The antibody Fv in this example covers a surface that is part helix and part strand, with exposed acidic side chains on both parts and small hydrophobic patches nearby. That surface belongs to an Activator of Hsp90 ATPase homologue 1/2-like C-terminal domain-containing protein from unclassified Gemmatimonadota.

Target sequence: MSTRAESDVLVVRRLLPVPRQRVFAAWLDPESLARWMCPGQMTRATAEVDARVGGKFLIVMHHGDLSHEHRGEYLVIEPPSLLSFTWISAATDHQPTVVTVELQERGGGTELTLTHQRLPRARIGAHRSGWTDIVRKLEVELTASK

Starting design: VH: QVQLVQSGAEVKKPGSSVKVSCKASGGTVNNFAISWVRQAPGQGLEWMGWIRPLRGWINYAQKFQGRVIITADESSNTAYMELNSLKSEDTAVYYCAKGLRITSGGVTYNLYAIFDIWGQGTMVTVSS VL: DIVLTQTPLSLPVSLGDQASISCRSSQSLLYGIGNTYLHWYLQKPGQSPKLLIYKVSNRFSGVPDRFSGSGSGTDFTLKISRVEAEDLGVYFCSQNSLTQPATFGAGTKLELK

Predicted complex (target, then binder):
Amino acid sequence: MSTRAESDVLVVRRLLPVPRQRVFAAWLDPESLARWMCPGQMTRATAEVDARVGGKFLIVMHHGDLSHEHRGEYLVIEPPSLLSFTWISAATDHQPTVVTVELQERGGGTELTLTHQRLPRARIGAHRSGWTDIVRKLEVELTASK
Amino acid sequence: QVQLVQSGAEVKKPGSSVKVSCKASGGTVNNFAISWVRQAPGQGLEWMGWIRPLRGWINYAQKFQGRVIITADESSNTAYMELNSLKSEDTAVYYCAKGLRITSGGVTYNLYAIFDIWGQGTMVTVSS
Amino acid sequence: DIVLTQTPLSLPVSLGDQASISCRSSQSLLYGIGNTYLHWYLQKPGQSPKLLIYKVSNRFSGVPDRFSGSGSGTDFTLKISRVEAEDLGVYFCSQNSLTQPATFGAGTKLELK
């Protein structure tokens, strides 16, 4: 068992108690992204989005005066179940990586599976922590319906 | 205060091209999202496409893909729309329009398809 | 492609009347938490359109409070509590759902009787 041919792939999964349509929309709405697309103690994001296949986005995550730019291009937009886009930042060594978000119905809720491919091996741990926290914030955003 | 001033009316023959200019003042076109919207006589408004010059982003409505070219020139503070292979049904007033930017709760949103400032319009007539 | 249907196409009024204009979307515009991208413009004769209301109910800067917008899903309304002469013209609704091209209603002409 000495062969390691499979590329490094990050997977984050979460069950969300809302319909797929709401989860899907939150990934494309710049005002929504600004509220939840930032991990940990980052207090806000800003987002510019051209939500079409071949369209681009810029998400800047802010913590005080520090900012972290994340940009990419939408590869697949298939509401309400499939979204895929490139993800480029300093944390990807400015190389395009690929994020795929799959949404499956589960008993009135949604099983979200995020797959992040082409990440540098050294960056997988930080991205797993970041995406896990971001997807947790997404649940808070979607369930704070008041 | 931002203003958008467009080039003058044009009369064109079928099969030719037109290039309409949209000069910004009171702000820099590079920082805007500029859309082109047309209005045929007695008809409604039709979105044609959009440019975000600072980001180098361009988006064309499917109907105009392959016939429209939208550009911006930072040095002249001007956006342009060129429509090729003109037909009589392209007769319309062509508007440039700036997308709304809002700040709420310390967050700035670019709402590119909500138009807060419009140019005065450019009549393009295509006739045989 | 999302079609916006406005009613009425022509609305004769007297100054001081309340006016109400409907915009119906061919698909629900309900999406995400609290975000519905449905907007209203006024085009006065010989002028460019001007933004009145964005995202259903937000008045744009400088728009008088006699204008209000409401609605959700597929059914939206613009109201003018007391029509003034400067309010005459053609009102357009528009939408820009995230994955669809921006579209406009055909317009409602607000005119004196």

Nothing here is measured in the laboratory: every structure is modelled, and every effect is judged from the computed interface. Numbering runs sequentially along each chain and follows no antibody scheme. Binder residues always carry the label VH or VL, and unlabelled residues belong to the target.

At the start, CDR-H2 lies across the strands, where VH R52 and VH R55 form salt bridges with E48 and VH W57 rests against E48, K56, F57 and L58. The light chain covers the helical side, with VL N35 and VL Y37 hydrogen-bonded to the loop residue D29. CDR-H3 reaches both regions.

The first variant carries VL I33T, in CDR-L1, where the isoleucine leans against E141 and L142 of the target's C-terminal helix. With this mutation, the binder is predicted to hold the target more tightly than the starting design does. The threonine sits against A25, A26 and D29 and forms a hydrogen bond to D29, while VL N35 gains one to E31. A small hydroxyl-bearing side chain probably suits this placement of the loop beside an acid, though that need not hold if the loop shifts. VL I33T is carried forward.

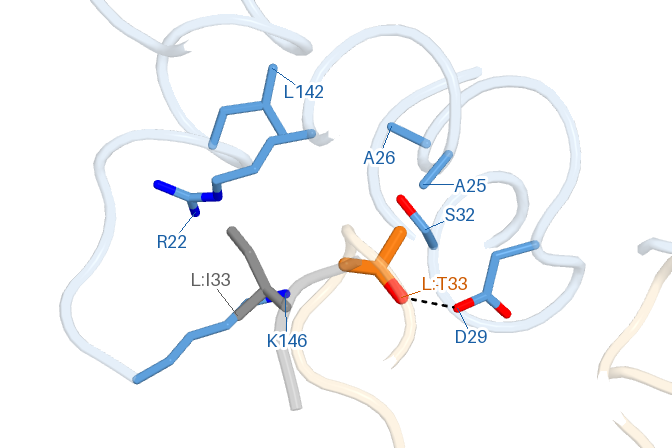
VL I33T near A25, A26, D29 and L142, with the old side chain in gray, the new one in orange and target residues in blue. In every panel, a dashed line is a polar contact in that particular model; only those that persist from model to model count as bonds in the text.

VH R52P replaces one of the CDR-H2 arginines paired with E48. Introduce it, and the result is a steep decline in predicted binding. The model cannot place this variant on the target with confidence, so there are no new contacts to read. Proline removes the positive charge and also constrains the backbone, and either change could unsettle the loop. The arginine stays.

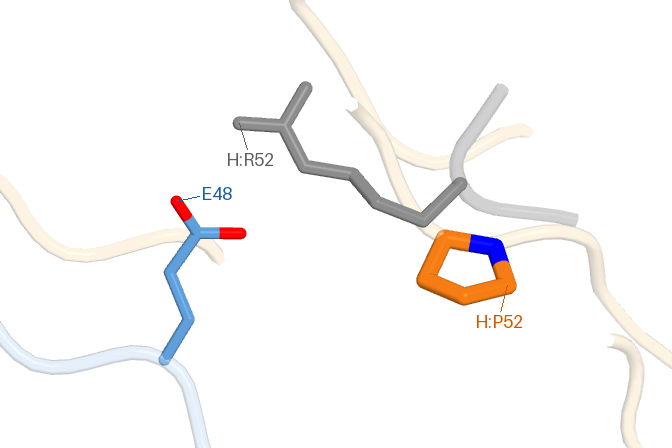
VH R52P beside E48, with the variant laid onto the earlier design's pose.

VL L98Y enlarges a CDR-L3 residue that lies against D29 and P30. Relative to the best design so far, it seems in the model to disfavor complex formation. The tyrosine only grazes L28, A51 and R52. Although VH Y112 gains contact with E48, VH Y109 loses P30 and VL N35 loses its hydrogen bond to E31. The ring is probably too large for the leucine's place, and the mutation is dropped.

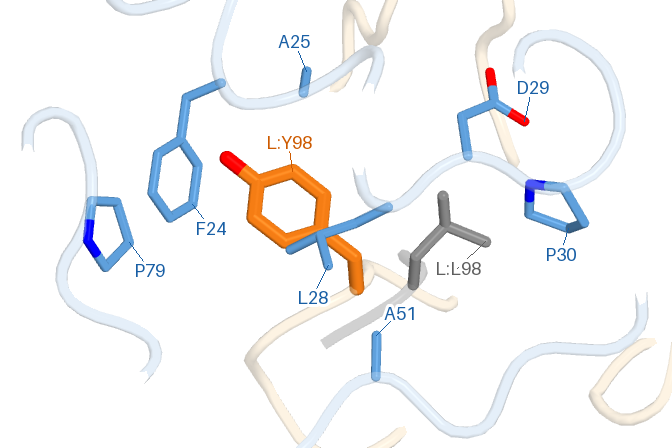
VL L98Y with L28, D29, P30 and A51.

VL G32Y adds a side chain to CDR-L1 at a glycine that just brushes Q21, R22 and A25. Under this mutation, predicted binding is far worse. No reliable arrangement of the complex emerges. The ring may have no room so near the helix, or the loop may need a backbone conformation that glycine adopts more easily than other residues. The glycine is retained.

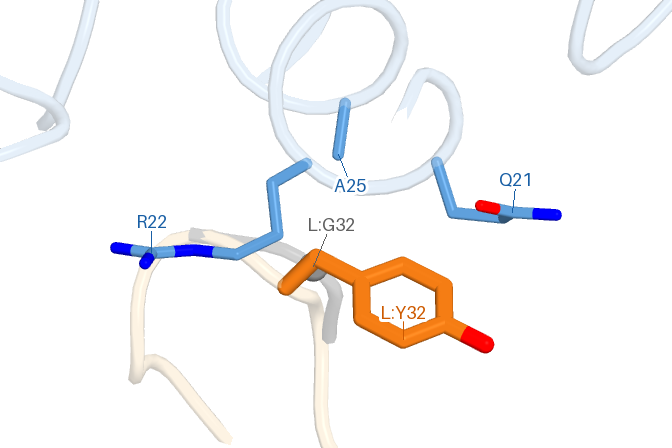
VL G32Y with Q21, R22 and A25.

VH L111Y alters a CDR-H3 leucine that makes only glancing contact with P30. Predicted binding by this variant surpasses that of the best design so far. The tyrosine lies against E31 and forms a hydrogen bond with it. Its length and hydroxyl group apparently let it engage a carboxylate that leucine cannot, outweighing lost contacts with A34, P30 and D29 elsewhere. VH L111Y joins VL I33T in the design.

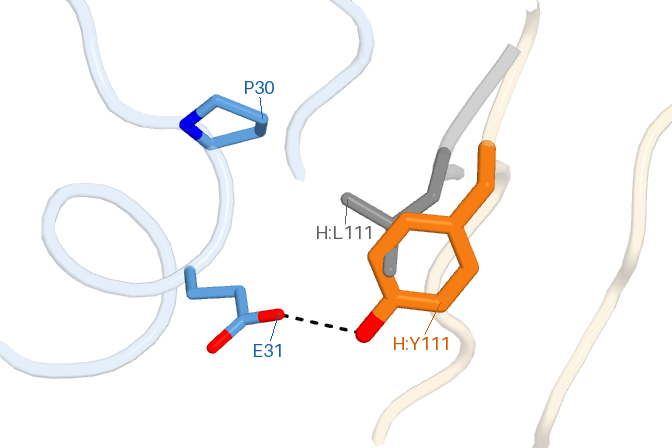
VH L111Y with P30 and E31.

VH N59L changes a CDR-H2 asparagine that forms hydrogen bonds with D50 and R52 and also rests against the latter. Should the binder carry it, affinity is expected to fall sharply. The leucine hardly reaches either residue, and a new contact between VH R55 and E48 does not compensate. Leucine is close to asparagine in size, but its side chain can neither donate nor accept a hydrogen bond, which probably makes it a poor neighbor for these charged groups. The asparagine is kept.

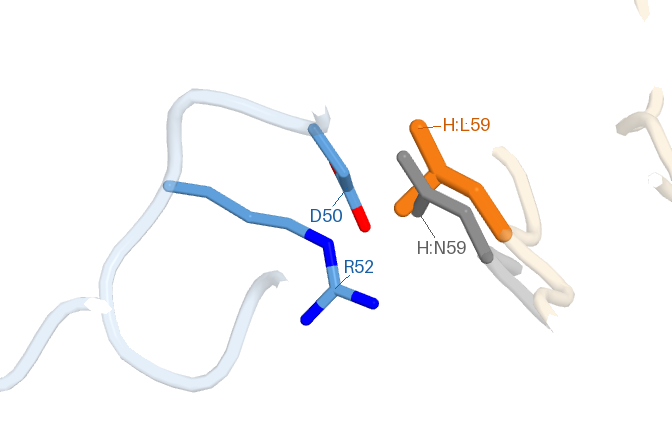
VH N59L with D50 and R52.

VL L98P returns to the CDR-L3 leucine beside D29 and P30. This variant is predicted to bind more tightly than the best design so far. The proline retains contact with D29 alone, but other residues move: VH V107 reaches T46, and VL T33 gives up A25 and A26 while gaining hydrogen bonds to S32. The benefit may come from a compact, rigid residue that shapes CDR-L3 and lets the neighboring loops settle. VL L98P is carried forward.

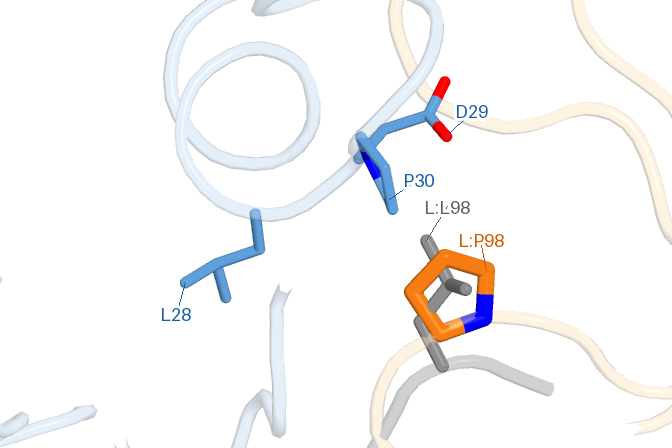
VL L98P with L28, D29 and P30.

VL G32T replaces the CDR-L1 glycine, which now lightly skirts R22, A25, A26, D29 and S32. The mutation brings a decline in computed binding. Threonine makes contact with A25, but the adjacent VL T33 loses its hydrogen bonds to S32, and VH N110 loses contact with E48. Together with the tyrosine result, this suggests that a side chain here pushes the loop out of position. Glycine remains.

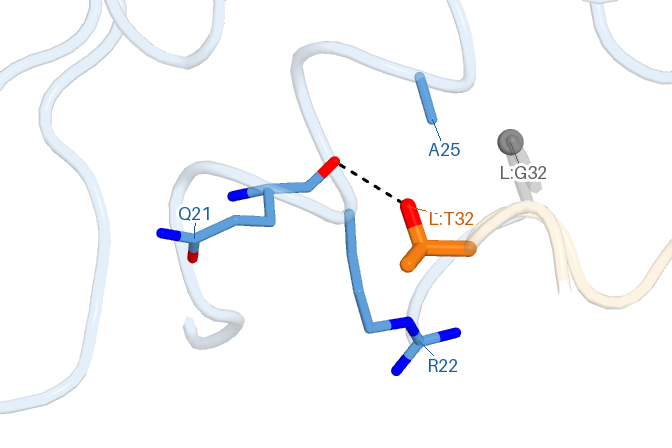
VL G32T with Q21, R22 and A25, with the old binder laid onto the new pose.

The next variant combines VH R52K, at the arginine paired with E48, and VL Y31D, at a CDR-L1 tyrosine resting on A25 and D29. Relative to the best design so far, the pair appears in the model to disfavor complex formation. The lysine preserves the salt bridge, although VH N110 and VH Y112 lose their contacts with E48. The aspartate still touches A25 but puts a negative charge close to D29. Repulsion there is plausible, as is a disturbance around E48, and the two effects cannot be separated. Neither mutation is kept.

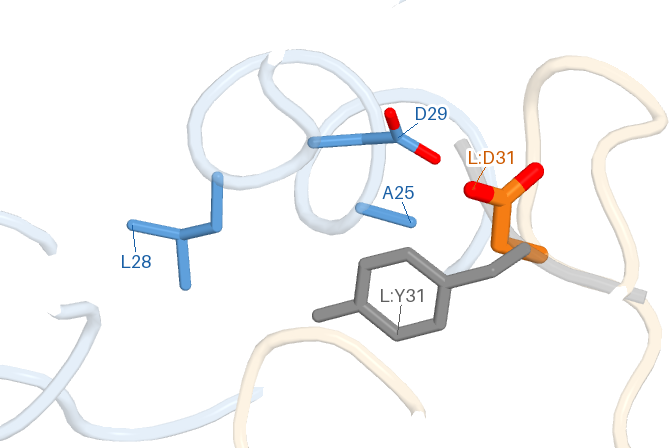
VL Y31D with A25, L28 and D29.

VL T33I restores the original isoleucine and is paired with VL N96S in CDR-L3. The threonine at this stage forms hydrogen bonds with S32 and R35 and touches E141 and L142, whereas the asparagine has no consistent target contact. Under the two mutations, predicted binding is better. The isoleucine nestles among A26, S32, W36 and E141, with backbone hydrogen bonds to S32 and R35. The serine makes no lasting contact either.

This isoleucine occupies a different environment from the one it had at the start, which may explain why the position can favor threonine earlier and accommodate a hydrophobic residue now. The serine could also act indirectly on loop shape, so neither mutation can take sole credit. Both are carried forward.

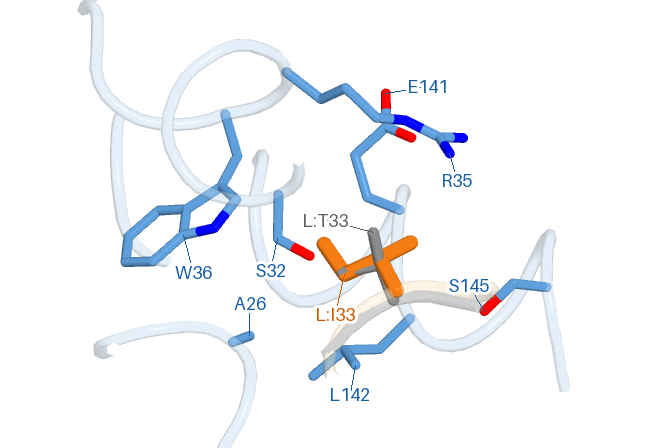
VL T33I with A26, S32, R35, W36 and E141.

VH Y109F removes the hydroxyl from a CDR-H3 tyrosine that lies against E31. Predicted binding by this variant resembles that of the best design so far. The phenylalanine rests on A34 instead, and VL I33 loses its backbone hydrogen bond to R35. The hydroxyl seems dispensable as long as the ring finds a surface to cover. With no clear gain, the tyrosine stays.

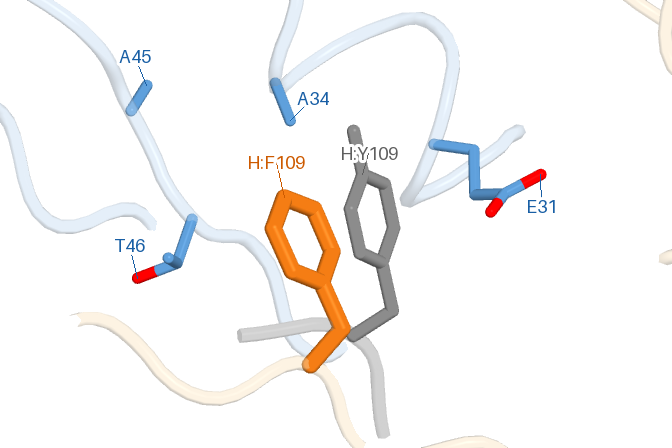
VH Y109F with E31, A34, A45 and T46.

VH Y112F makes the same chemical change at a CDR-H3 tyrosine hydrogen-bonded to E48. Should the binder carry it, affinity is expected to hold roughly steady. The phenylalanine only skims E48 and V49, but VH N110 now forms a hydrogen bond to E48. That substitute, along with the CDR-H2 arginines, probably keeps the carboxylate satisfied. The design is left unchanged.

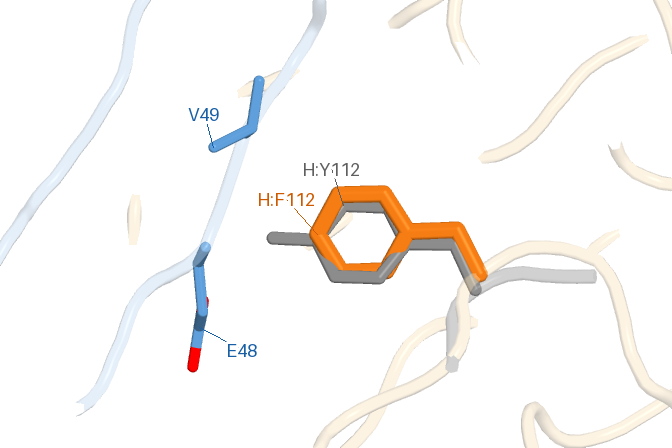
VH Y112F with E48 and V49.

VL K55R exchanges one basic residue for another in CDR-L2, where the lysine forms a salt bridge with E31. This variant is predicted to bind more loosely. Arginine keeps the salt bridge, but VL I33 shifts toward S145, losing A26, W36 and its backbone hydrogen bond to R35. The bulkier guanidinium group may displace CDR-L1, though the contacts do not show how. The lysine is retained.

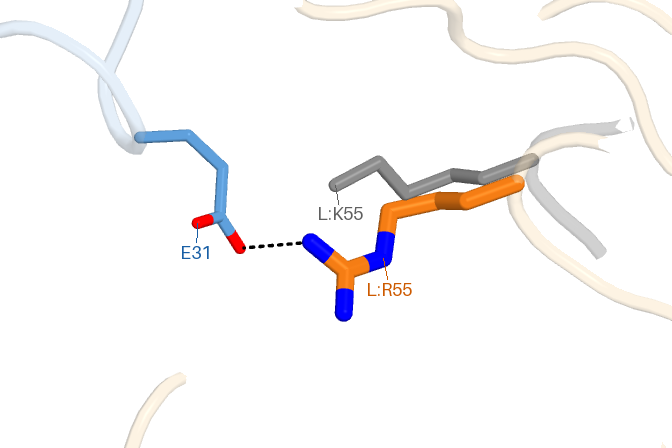
VL K55R with E31.

VH Y109V shortens the residue lying against E31, and the accompanying VL P98L replaces the proline that touches D29. Introduce both, and predicted binding declines steeply. The valine touches P30 and E31, and the leucine still touches D29, but several contacts elsewhere disappear: VH W57 with V49, VH N110 with E48, and VL Y31 with D29. Undoing the proline probably contributes, given the earlier comparison with leucine. Losing the aromatic ring may also matter, but its share is unknown. Both mutations are discarded.

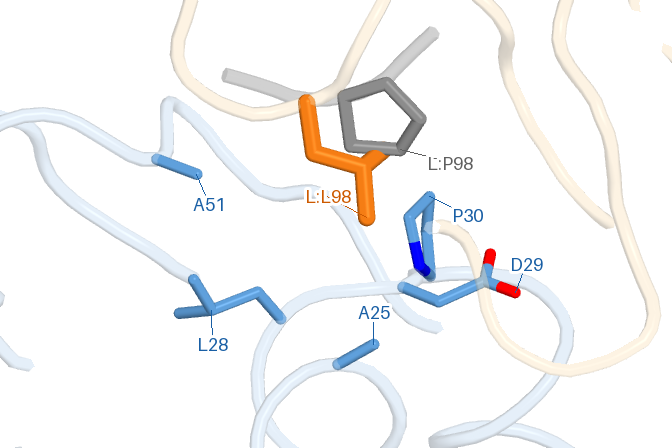
VL P98L with A25, L28, D29, P30 and A51.

VL P98G removes the proline ring that sits against D29. Relative to the best design so far, it seems in the model to disfavor complex formation. Glycine makes only faint contact with A51, while VH N110 loses contact with E48 and VL N35 no longer rests on E31. Small size alone is apparently insufficient. The preference for proline over glycine, leucine and tyrosine suggests that the position needs both compactness and a restrained backbone. Proline stays.

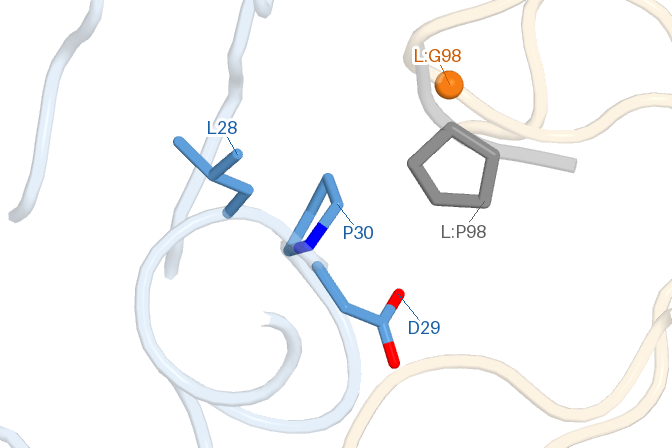
VL P98G with L28, D29 and P30.

The best design overall is the one reached with VL T33I and VL N96S. It differs from the start by VH L111Y, VL N96S and VL L98P, since VL position 33 has returned to isoleucine. Its interface is modelled with confidence, and its predicted binding is far better than that of the starting design.

Final design: VH: QVQLVQSGAEVKKPGSSVKVSCKASGGTVNNFAISWVRQAPGQGLEWMGWIRPLRGWINYAQKFQGRVIITADESSNTAYMELNSLKSEDTAVYYCAKGLRITSGGVTYNYYAIFDIWGQGTMVTVSS VL: DIVLTQTPLSLPVSLGDQASISCRSSQSLLYGIGNTYLHWYLQKPGQSPKLLIYKVSNRFSGVPDRFSGSGSGTDFTLKISRVEAEDLGVYFCSQSSPTQPATFGAGTKLELK

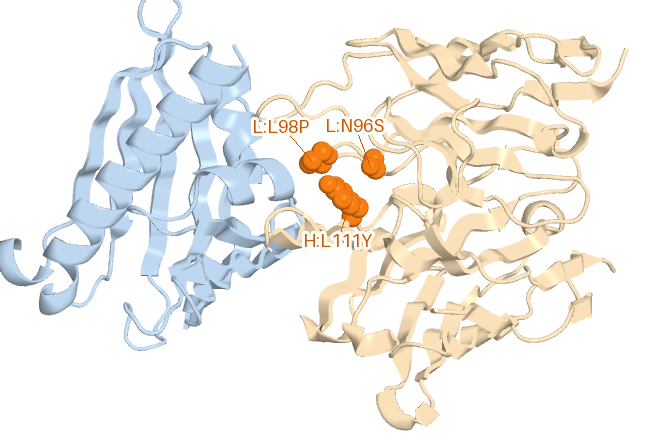
The whole final complex, with the target in pale blue, the binder in pale orange and the side chains that differ from the start as orange spheres.

For this target, the predictions favor a binder that supplies partners to the exposed acids. On the strands, E48 takes positive charges from VH R52 and VH R55, D50 takes a hydrogen bond from the polar VH N59, and the aromatic VH W50 and VH W57 cover the surrounding surface. On the helical side, E31 pairs with VL K55 and the hydrogen-bonding VH Y111, while D29 is served by VL N35 and VL Y37.

The predictions also favor glycine at VL 32, proline at VL 98 and, in the final setting with VL S96, an isoleucine at VL 33 that reaches W36. The hydroxyls of VH Y109 and VH Y112 each appear optional. The changes to avoid are proline at VH 52, a hydrophobic replacement for VH N59, added bulk at VL 32, a large or very flexible residue at VL 98, and arginine at VL 55. With less certainty, because each was tested only in a pair, they also include an acid at VL 31 next to D29 and loss of the ring at VH 109.